Designing a small helical binder for a Bacillota RNA-binding protein

The site on this RNA-binding protein from Bacillota mixes hydrophobic and aromatic side chains with glutamates and asparagines. The former gain from being covered, while the latter are costly to take out of water unless they find a polar partner. A binder has to accommodate both at close quarters.

The target sequence, which may be a single domain of the protein: MESSLKIGQLVCSKRGRDRGRFYLVLEIINETFVYLVDGEKRRMENPKPKNVKHLKAYPMVAENLASQWEAGQYSGNSEIRRVIAEFKQTLLNQESETRG

The starting minibinder, 79 residues long: ERERILRNLSAMERRIDELAQEGASERTLADLRALKRQVQAQRRSGDYSTAAAFAVHDLRVQLVHLIYRVRDDVARAAQ

In silico complex, binder last:
């Protein structure tokens, strides 16, 4: 179980109505709960609370966004959307390389 | 958790002070001051529970809305 998520880390929901959706970790409340954003339906203005047990973690981390957020710069919805799209493309490329 | 809450409160207080100097309207400045008082009250409470961490998150969301309002205020003043 991935119990040490990082701010800016790519995750995917494993449970609920949003199963299969990708997010970045915006805020870590404690070992059990985090807040997530996707820059679309869960923007900086309305992050999604989630139990870490219901998330699949990926190794990619949005380092620039994470640094901005930790410095108190709490914006970037369009950048969040762009970064998630880039990470998803990376995952598709990795799967293609593995199978091919 | 205690350190995370304290760091977040400190970062919010610094951000509020910065925003207050960026050319916000009087209404937005009043709301920034009110939010700062809430941040300070949260710090004084000494509460580091999970409930407090969620409450701190709610303050952060309010600050995000004020950041957008300051941005709008500044853009309007520059016209």
């Amino acid at each position: 179980m991935e119990s040490s998520l990082k701010i800016g880390q790519l995750v995917c929901s494993k449970r609920g109505r949003d199963r299969g959706r990708f997010y970045l970790v915006l805020e870590i409340i404690n070992e059990t709960f985090v807040y997530l954003v996707d820059g679309e339906k869960r923007r900086m203005e309305n992050p999604k609370p989630k139990n870490v047990k219901h998330l699949k973690a990926y190794p990619m981390v949005a380092e620039n966004l994470a640094s901005q957020w930790e410095a108190g710069q709490y914006s970037g919805n369009s950048e969040i959307r762009r970064v998630i799209a880039e990470f998803k493309q990376t995952l598709l490329n990795q799967e293609s390389e593995t199978r091919g | 958790e205690r350190e995370r809450i304290l760091r977040n409160l400190s970062a919010m207080e610094r951000r509020i002070d910065e925003l207050a100097q960026e050319g916000a309207s009087e209404r937005t400045l009043a709301d920034l001051r009110a939010l700062k008082r809430q941040v300070q009250a949260q710090r004084r409470s000494g509460d580091y529970s999970t409930a407090a961490a969620f409450a701190v998150h709610d303050l952060r969301v309010q600050l995000v809305h004020l950041i957008y309002r300051v941005r709008d205020d500044v853009a309007r003043a520059a016209q």

Every structure and binding outcome here is a computed prediction, with no experimental measurement behind it.

Helix 3 of the binder supplies most of the starting interface, from T50 to Y68, while E1 in the opening loop and R4 in helix 1 touch target N30 and I28. Each design is made from the best one so far, called the reference, and compared with it. All replacements are in the binder.

Q: Is the design with R to M at position 60, R to Q at position 69 and R to E at position 71 affinity-enhancing, affinity-reducing or neutral?

A: It is predicted to be strongly affinity-reducing. In the reference, R60 forms a salt bridge with target E27 and rests against target Y74, while R69 and R71, further along helix 3, make no lasting contact. The variant cannot be placed reliably on the target. Methionine's lack of charge is a plausible cause, though the other replacements also make the binder more negative opposite an acidic site.

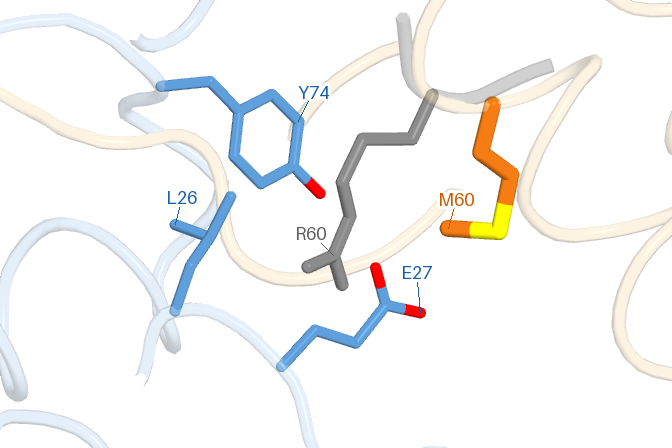
R to M at position 60, overlaid on the reference pose, with the old side chain gray, the new one orange and target L26, E27 and Y74 blue. Each close-up shows one of several predicted models, with close polar atoms joined by dashes; some don't hold up in repeat predictions, and the text doesn't count them.

Q: What would you expect from A to W at position 53 and H to I at position 57?

A: Expect much weaker binding. In helix 3, A53 sits against target I29, and H57 hydrogen-bonds to target E27 while touching Y35 and P47. No clear binding arrangement emerges afterwards. Tryptophan may be too bulky for alanine's place, but its effect cannot be separated from that of the isoleucine.

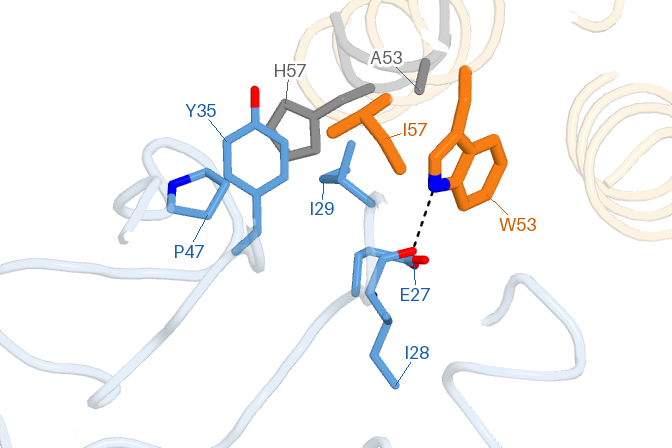
H to I at position 57 and A to W at position 53, with target E27, I28, I29, Y35 and P47.

Q: Do E to L at position 1, R to Y at position 4 and Y to N at position 68 make a poorer binder than the reference?

A: Yes, a far poorer one by prediction. The original residues touch target N30, I28 and E45 respectively, so both ends of the interface change at once. The variant's placement is uncertain, and no single replacement can be blamed.

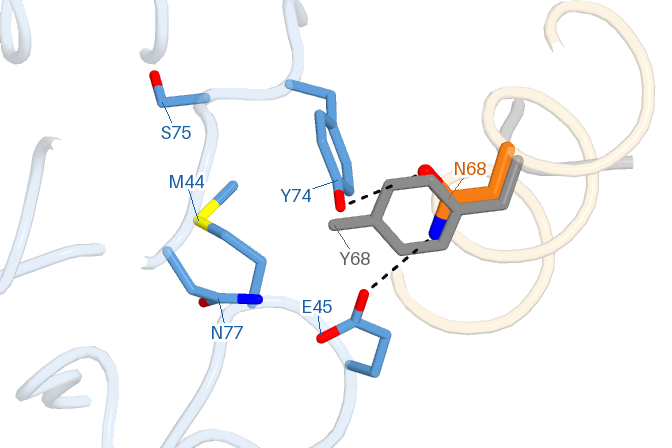
Y to N at position 68, with target M44, E45, Y74, S75 and N77.

Q: Would adopting R to K at position 7 and R to Y at position 60 improve our hit?

A: No, it is a large predicted setback, with no dependable fit to the target. R7 in helix 1 has no steady partner, and lysine keeps its charge. Suspicion falls more on position 60, where tyrosine cannot reproduce the salt bridge to target E27.

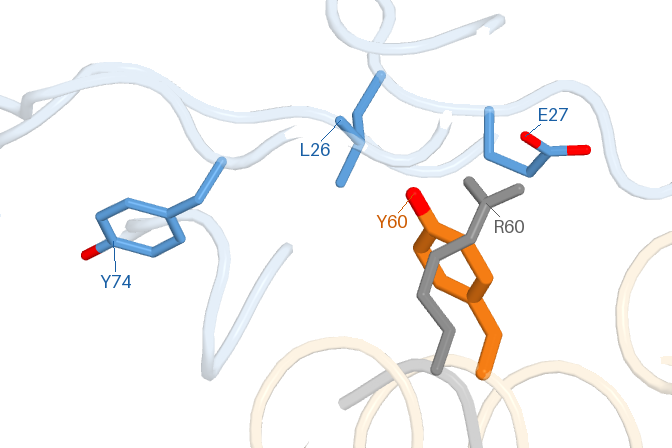
R to Y at position 60, with target L26, E27 and Y74.

Q: Do N to Q at position 8, M to V at position 12 and R to Q at position 60 improve recognition of the target?

A: No, modelled recognition worsens sharply and the complex is poorly defined. In the reference's helix 1, N8 only grazes target E27 and M12 has no regular contact. Glutamine at position 60 is polar but neutral, so the lost charge pairing with target E27 may again contribute.

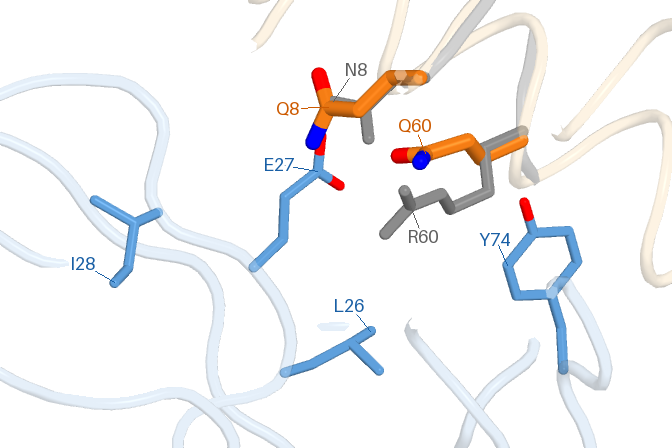
R to Q at position 60 and N to Q at position 8, overlaid on the reference pose, with target L26, E27, I28 and Y74.

Q: Could you say whether E to V at position 1, F to D at position 54 and R to K at position 60 are favourable together?

A: They are predicted to be highly unfavourable, leaving no trustworthy placement. F54 in helix 3 normally covers target I29, F33 and Y35, a hydrophobic patch ill suited to aspartate. Lysine keeps the charge of R60 but has less reach, and E1's contact with target N30 is also at stake. This design cannot tell us whether lysine alone would serve.

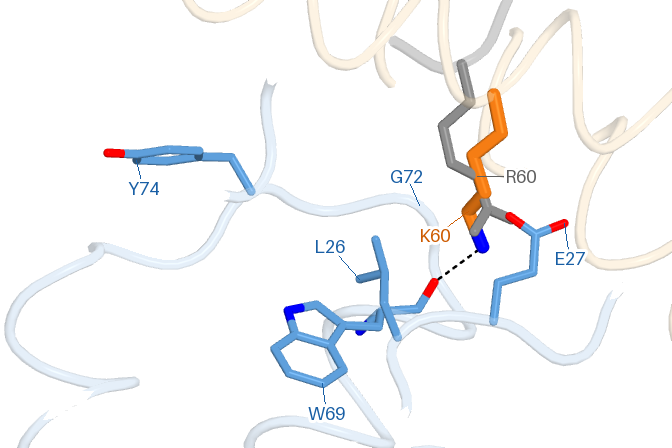
R to K at position 60, with target L26, E27, W69, G72 and Y74.

Q: How would you classify R to V at position 4 with F to V at position 54?

A: As strongly affinity-reducing in the prediction. R4 lies against target I28, and F54 spans target I29, F33 and Y35. Valine is hydrophobic but probably too short to stand in for either, and the variant finds no convincing position.

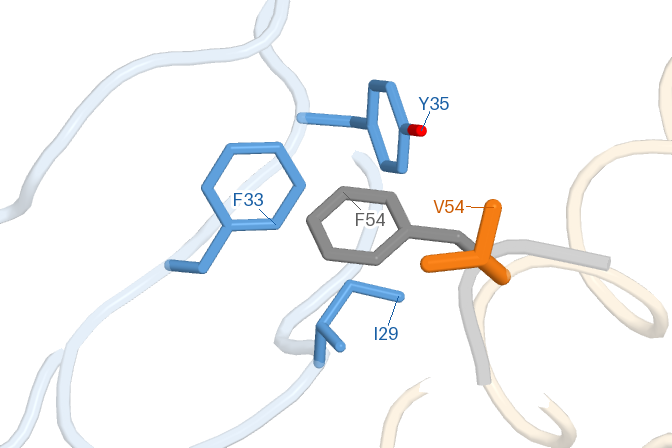
F to V at position 54, with target I29, F33 and Y35.

Q: What should we expect from A to Y at position 53 and Y to D at position 68?

A: Expect far weaker binding. A large ring replaces the methyl group beside target I29, and a negative charge replaces the ring resting on target E45. Crowding and repulsion are both reasonable guesses, but the modelled complex is too uncertain to show either.

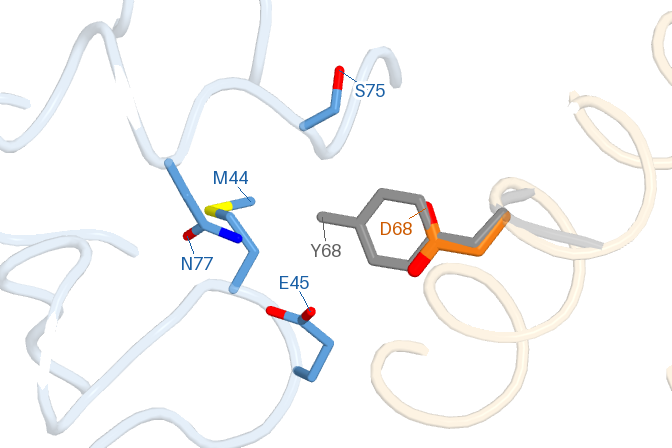
Y to D at position 68, overlaid on the reference pose, with target M44, E45, S75 and N77.

Q: Is the design with T to N at position 50 and H to W at position 65 a poorer binder?

A: Yes, it is predicted to be much poorer. Along helix 3, T50 hydrogen-bonds to target N30 and H65 leans on target E45. Asparagine can still form hydrogen bonds, while tryptophan needs more room than histidine. With no reliable structure for the variant, the cause stays open.

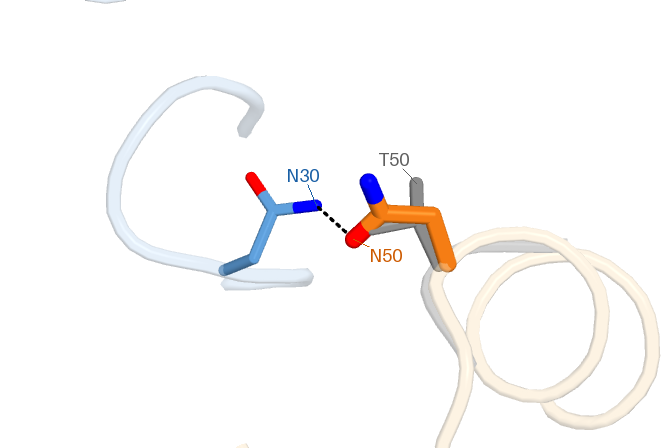
T to N at position 50, with target N30.

Q: Would A to R at position 53, V to I at position 61 and L to N at position 63 improve on the reference?

A: No, these helix 3 replacements are a large computed setback. R53 keeps the contact with target I29 and adds a hydrogen bond to its backbone. I61 settles on target P47, which valine only brushed, and position 63 has no steady contact either way. Binder R4 leaves target I28 for a salt bridge with E70, and binder A11 meets target G72. These contacts do not readily explain so large a loss.

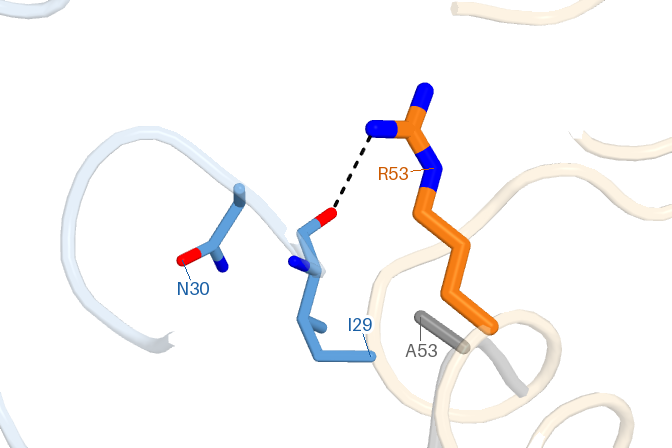
A to R at position 53, with target I29 and N30.

Q: Do E to T at position 1, R to Y at position 15 and H to L at position 57 confer better recognition?

A: No, predicted recognition is much worse. In the reference, E1 touches target N30, R15 in helix 1 skims target G72, and H57 lies among target E27, Y35 and P47. The variant has no well-defined placement. Leucine's shape or the loss of R15's charge could matter, but neither is tested alone.

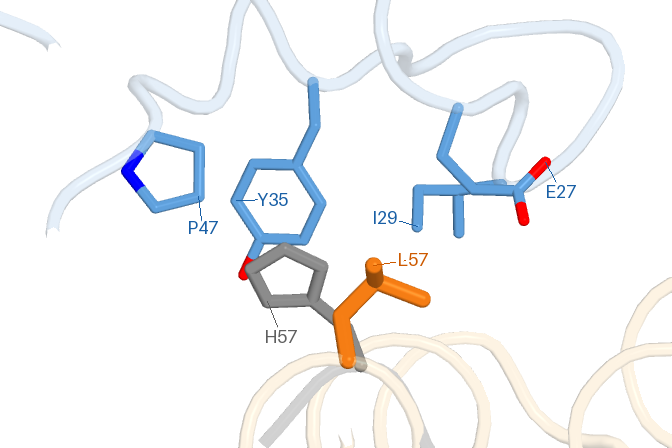
H to L at position 57, with target E27, I29, Y35 and P47.

Q: Is R to K at position 4 with A to E at position 11 a favourable change?

A: No, it is computed to be very unfavourable, and the binding geometry becomes uncertain. Lysine may not reproduce arginine's fit against target I28. A11, also in helix 1, has no stable contact, but a glutamate there could be repelled by the acidic site.

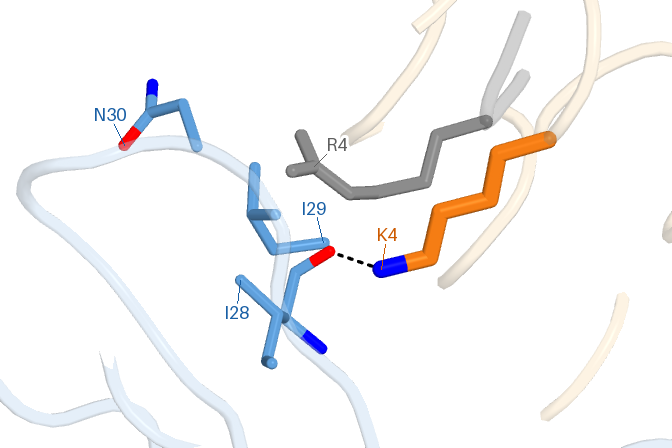
R to K at position 4, with target I28, I29 and N30.

Q: Are N to R at position 8, T to E at position 50 and A to L at position 53 together affinity-enhancing, affinity-reducing or neutral?

A: Affinity-reducing by prediction, though less severely than the earlier designs. R8 forms salt bridges with target E27 and E70, L53 stays on target I29, and E50 touches target N30 without threonine's hydrogen bond. Binder R4 gains a hydrogen bond to the backbone of target I28, and R60 reaches target L26. However, H57 loses target E27 and H65 loses target E45, suggesting a shift that costs more than it gains.

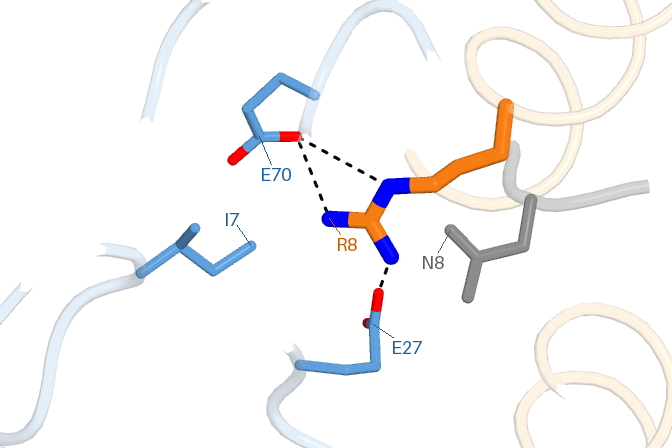
N to R at position 8, with target I7, E27 and E70.

Q: What would you expect from T to E at position 50 alone?

A: Expect stronger binding, probably. E50 keeps the hydrogen bond to target N30 and also lies against target F33, while binder R60 gains contact with target L26. The longer side chain seems to reach the aromatic ring without giving up its polar partner. This design becomes the reference.

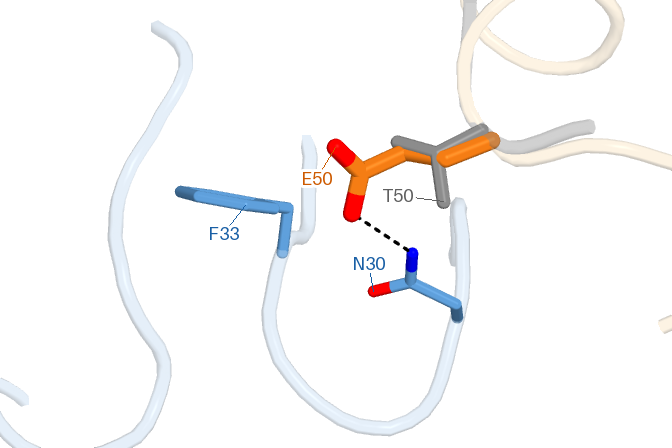
T to E at position 50, with target N30 and F33.

Q: Does R to L at position 4 give a poorer binder than this reference?

A: Yes, a far poorer one in the model. R4 rests against target I28, whereas leucine makes only glancing contact with I28 and I29. Since this is the only replacement, arginine's length, its charge or both appear important, even beside a hydrophobic partner.

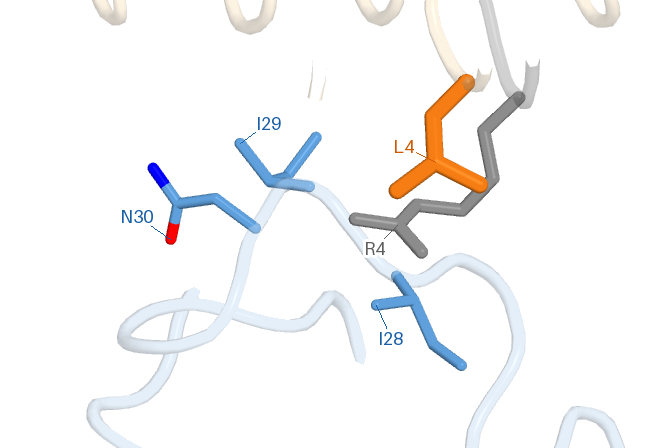
R to L at position 4, with target I28, I29 and N30.

Q: Would V to L at position 64 improve our hit?

A: No, it is a major predicted setback. V64 in helix 3 nestles among target M44, E45 and Y74, and with leucine the binder no longer has a credible placement. The space probably suits a compact side chain and cannot take an extra carbon with different branching.

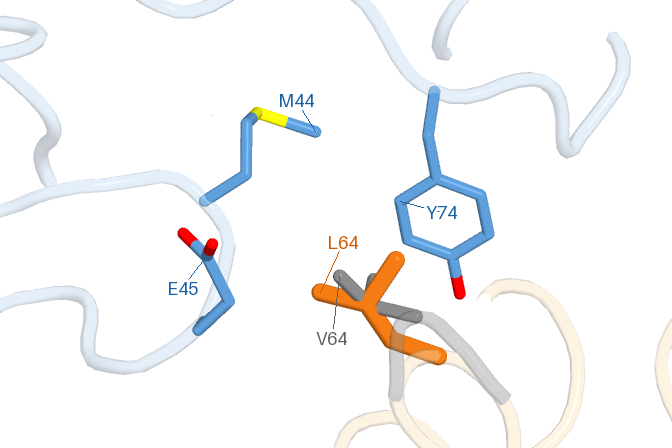
V to L at position 64, with target M44, E45 and Y74.

Q: Do D to E at position 31 and H to V at position 57 improve recognition?

A: Yes, predicted recognition improves. Position 31 in helix 2 has no steady target contact before or after. V57 gives up histidine's hydrogen bond to target E27 and its contact with P47, but still lies against E27 and Y35. Binder R4 gains a salt bridge with target E27, while R60 loses target L26 and V64 loses target Y74. The small valine may open access to the glutamate, although it is not tested alone. Both replacements pass into the reference.

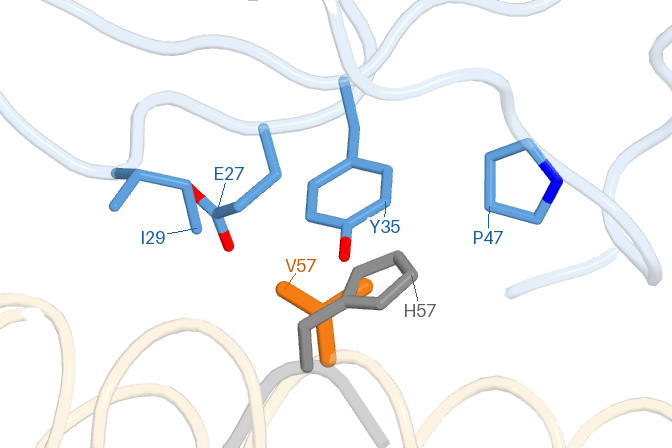
H to V at position 57, with target E27, I29, Y35 and P47.

Q: Could you say whether R to I at position 15 with R to M at position 60 is favourable?

A: It is predicted to be very unfavourable, with no settled arrangement on the target. R15 only brushes target G72 and Q73, whereas R60 pairs with target E27 and lies on Y74. Methionine could offer packing but no charge, which again points to the salt bridge.

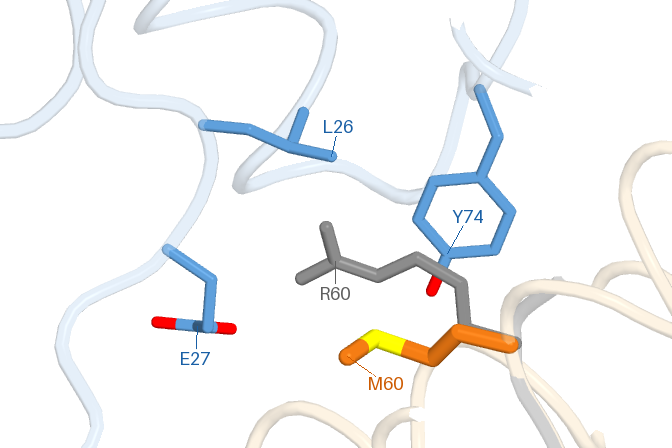
R to M at position 60, overlaid on the reference pose, with target L26, E27 and Y74.

Q: How would you classify E to A at position 1, N to R at position 8 and E to D at position 50?

A: As affinity-enhancing in the prediction. Where E1 only grazed target I29, A1 makes a backbone hydrogen bond to target E2. R8 exchanges asparagine's hydrogen bond to target E27 for salt bridges with E27 and E70. D50 keeps the hydrogen bond to target N30 but leaves F33. Binder R4 and R7 also gain salt bridges, with target E2 and E70 respectively. Better charge matching is a likely explanation, and the replacements are kept as a set.

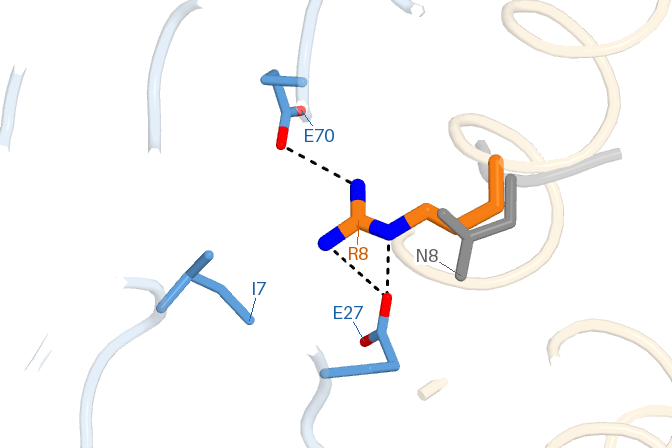
N to R at position 8, with target I7, E27 and E70.

This last design is the best overall, predicted to bind far better than the start and with a confidently modelled interface. It carries A1, R8, E31, D50 and V57.

Its sequence: ARERILRRLSAMERRIDELAQEGASERTLAELRALKRQVQAQRRSGDYSDAAAFAVVDLRVQLVHLIYRVRDDVARAAQ

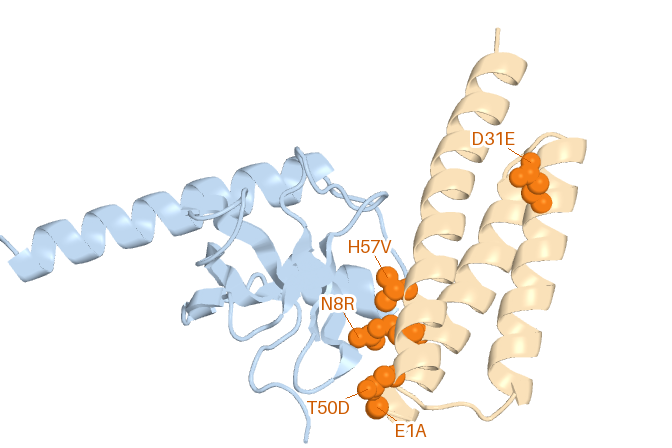
The whole final complex, with the target pale blue, the binder pale orange and side chains that differ from the start as orange spheres.

The predictions favour a binder that meets the target's glutamates with arginines: R4 at target E2, R7 and R8 at target E70, and R8 and R60 at target E27. R4 also covers target I28, and R60 covers target L26 and Y74. Every design that replaces R4 or R60 fares much worse, even with lysine, although only position 4 is tested alone.

Along helix 3, they favour an aromatic F54 over target I29, F33 and Y35, with small side chains at positions 53, 57 and 64. Position 50 does well with an acidic residue that hydrogen-bonds to target N30. Further along, the best design retains H65 and Y68 against target E45, with Y68 also hydrogen-bonding to target N77, and L63 and I67 against target Y74.

The predictions argue against removing the interface arginines, shrinking F54 or Y68, and adding bulk where small residues fit. Leucine at position 64 is harmful on its own. The evidence against smaller residues at 54 and 68, larger ones at 53, and leucine or isoleucine at 57 comes from combined replacements and is less certain.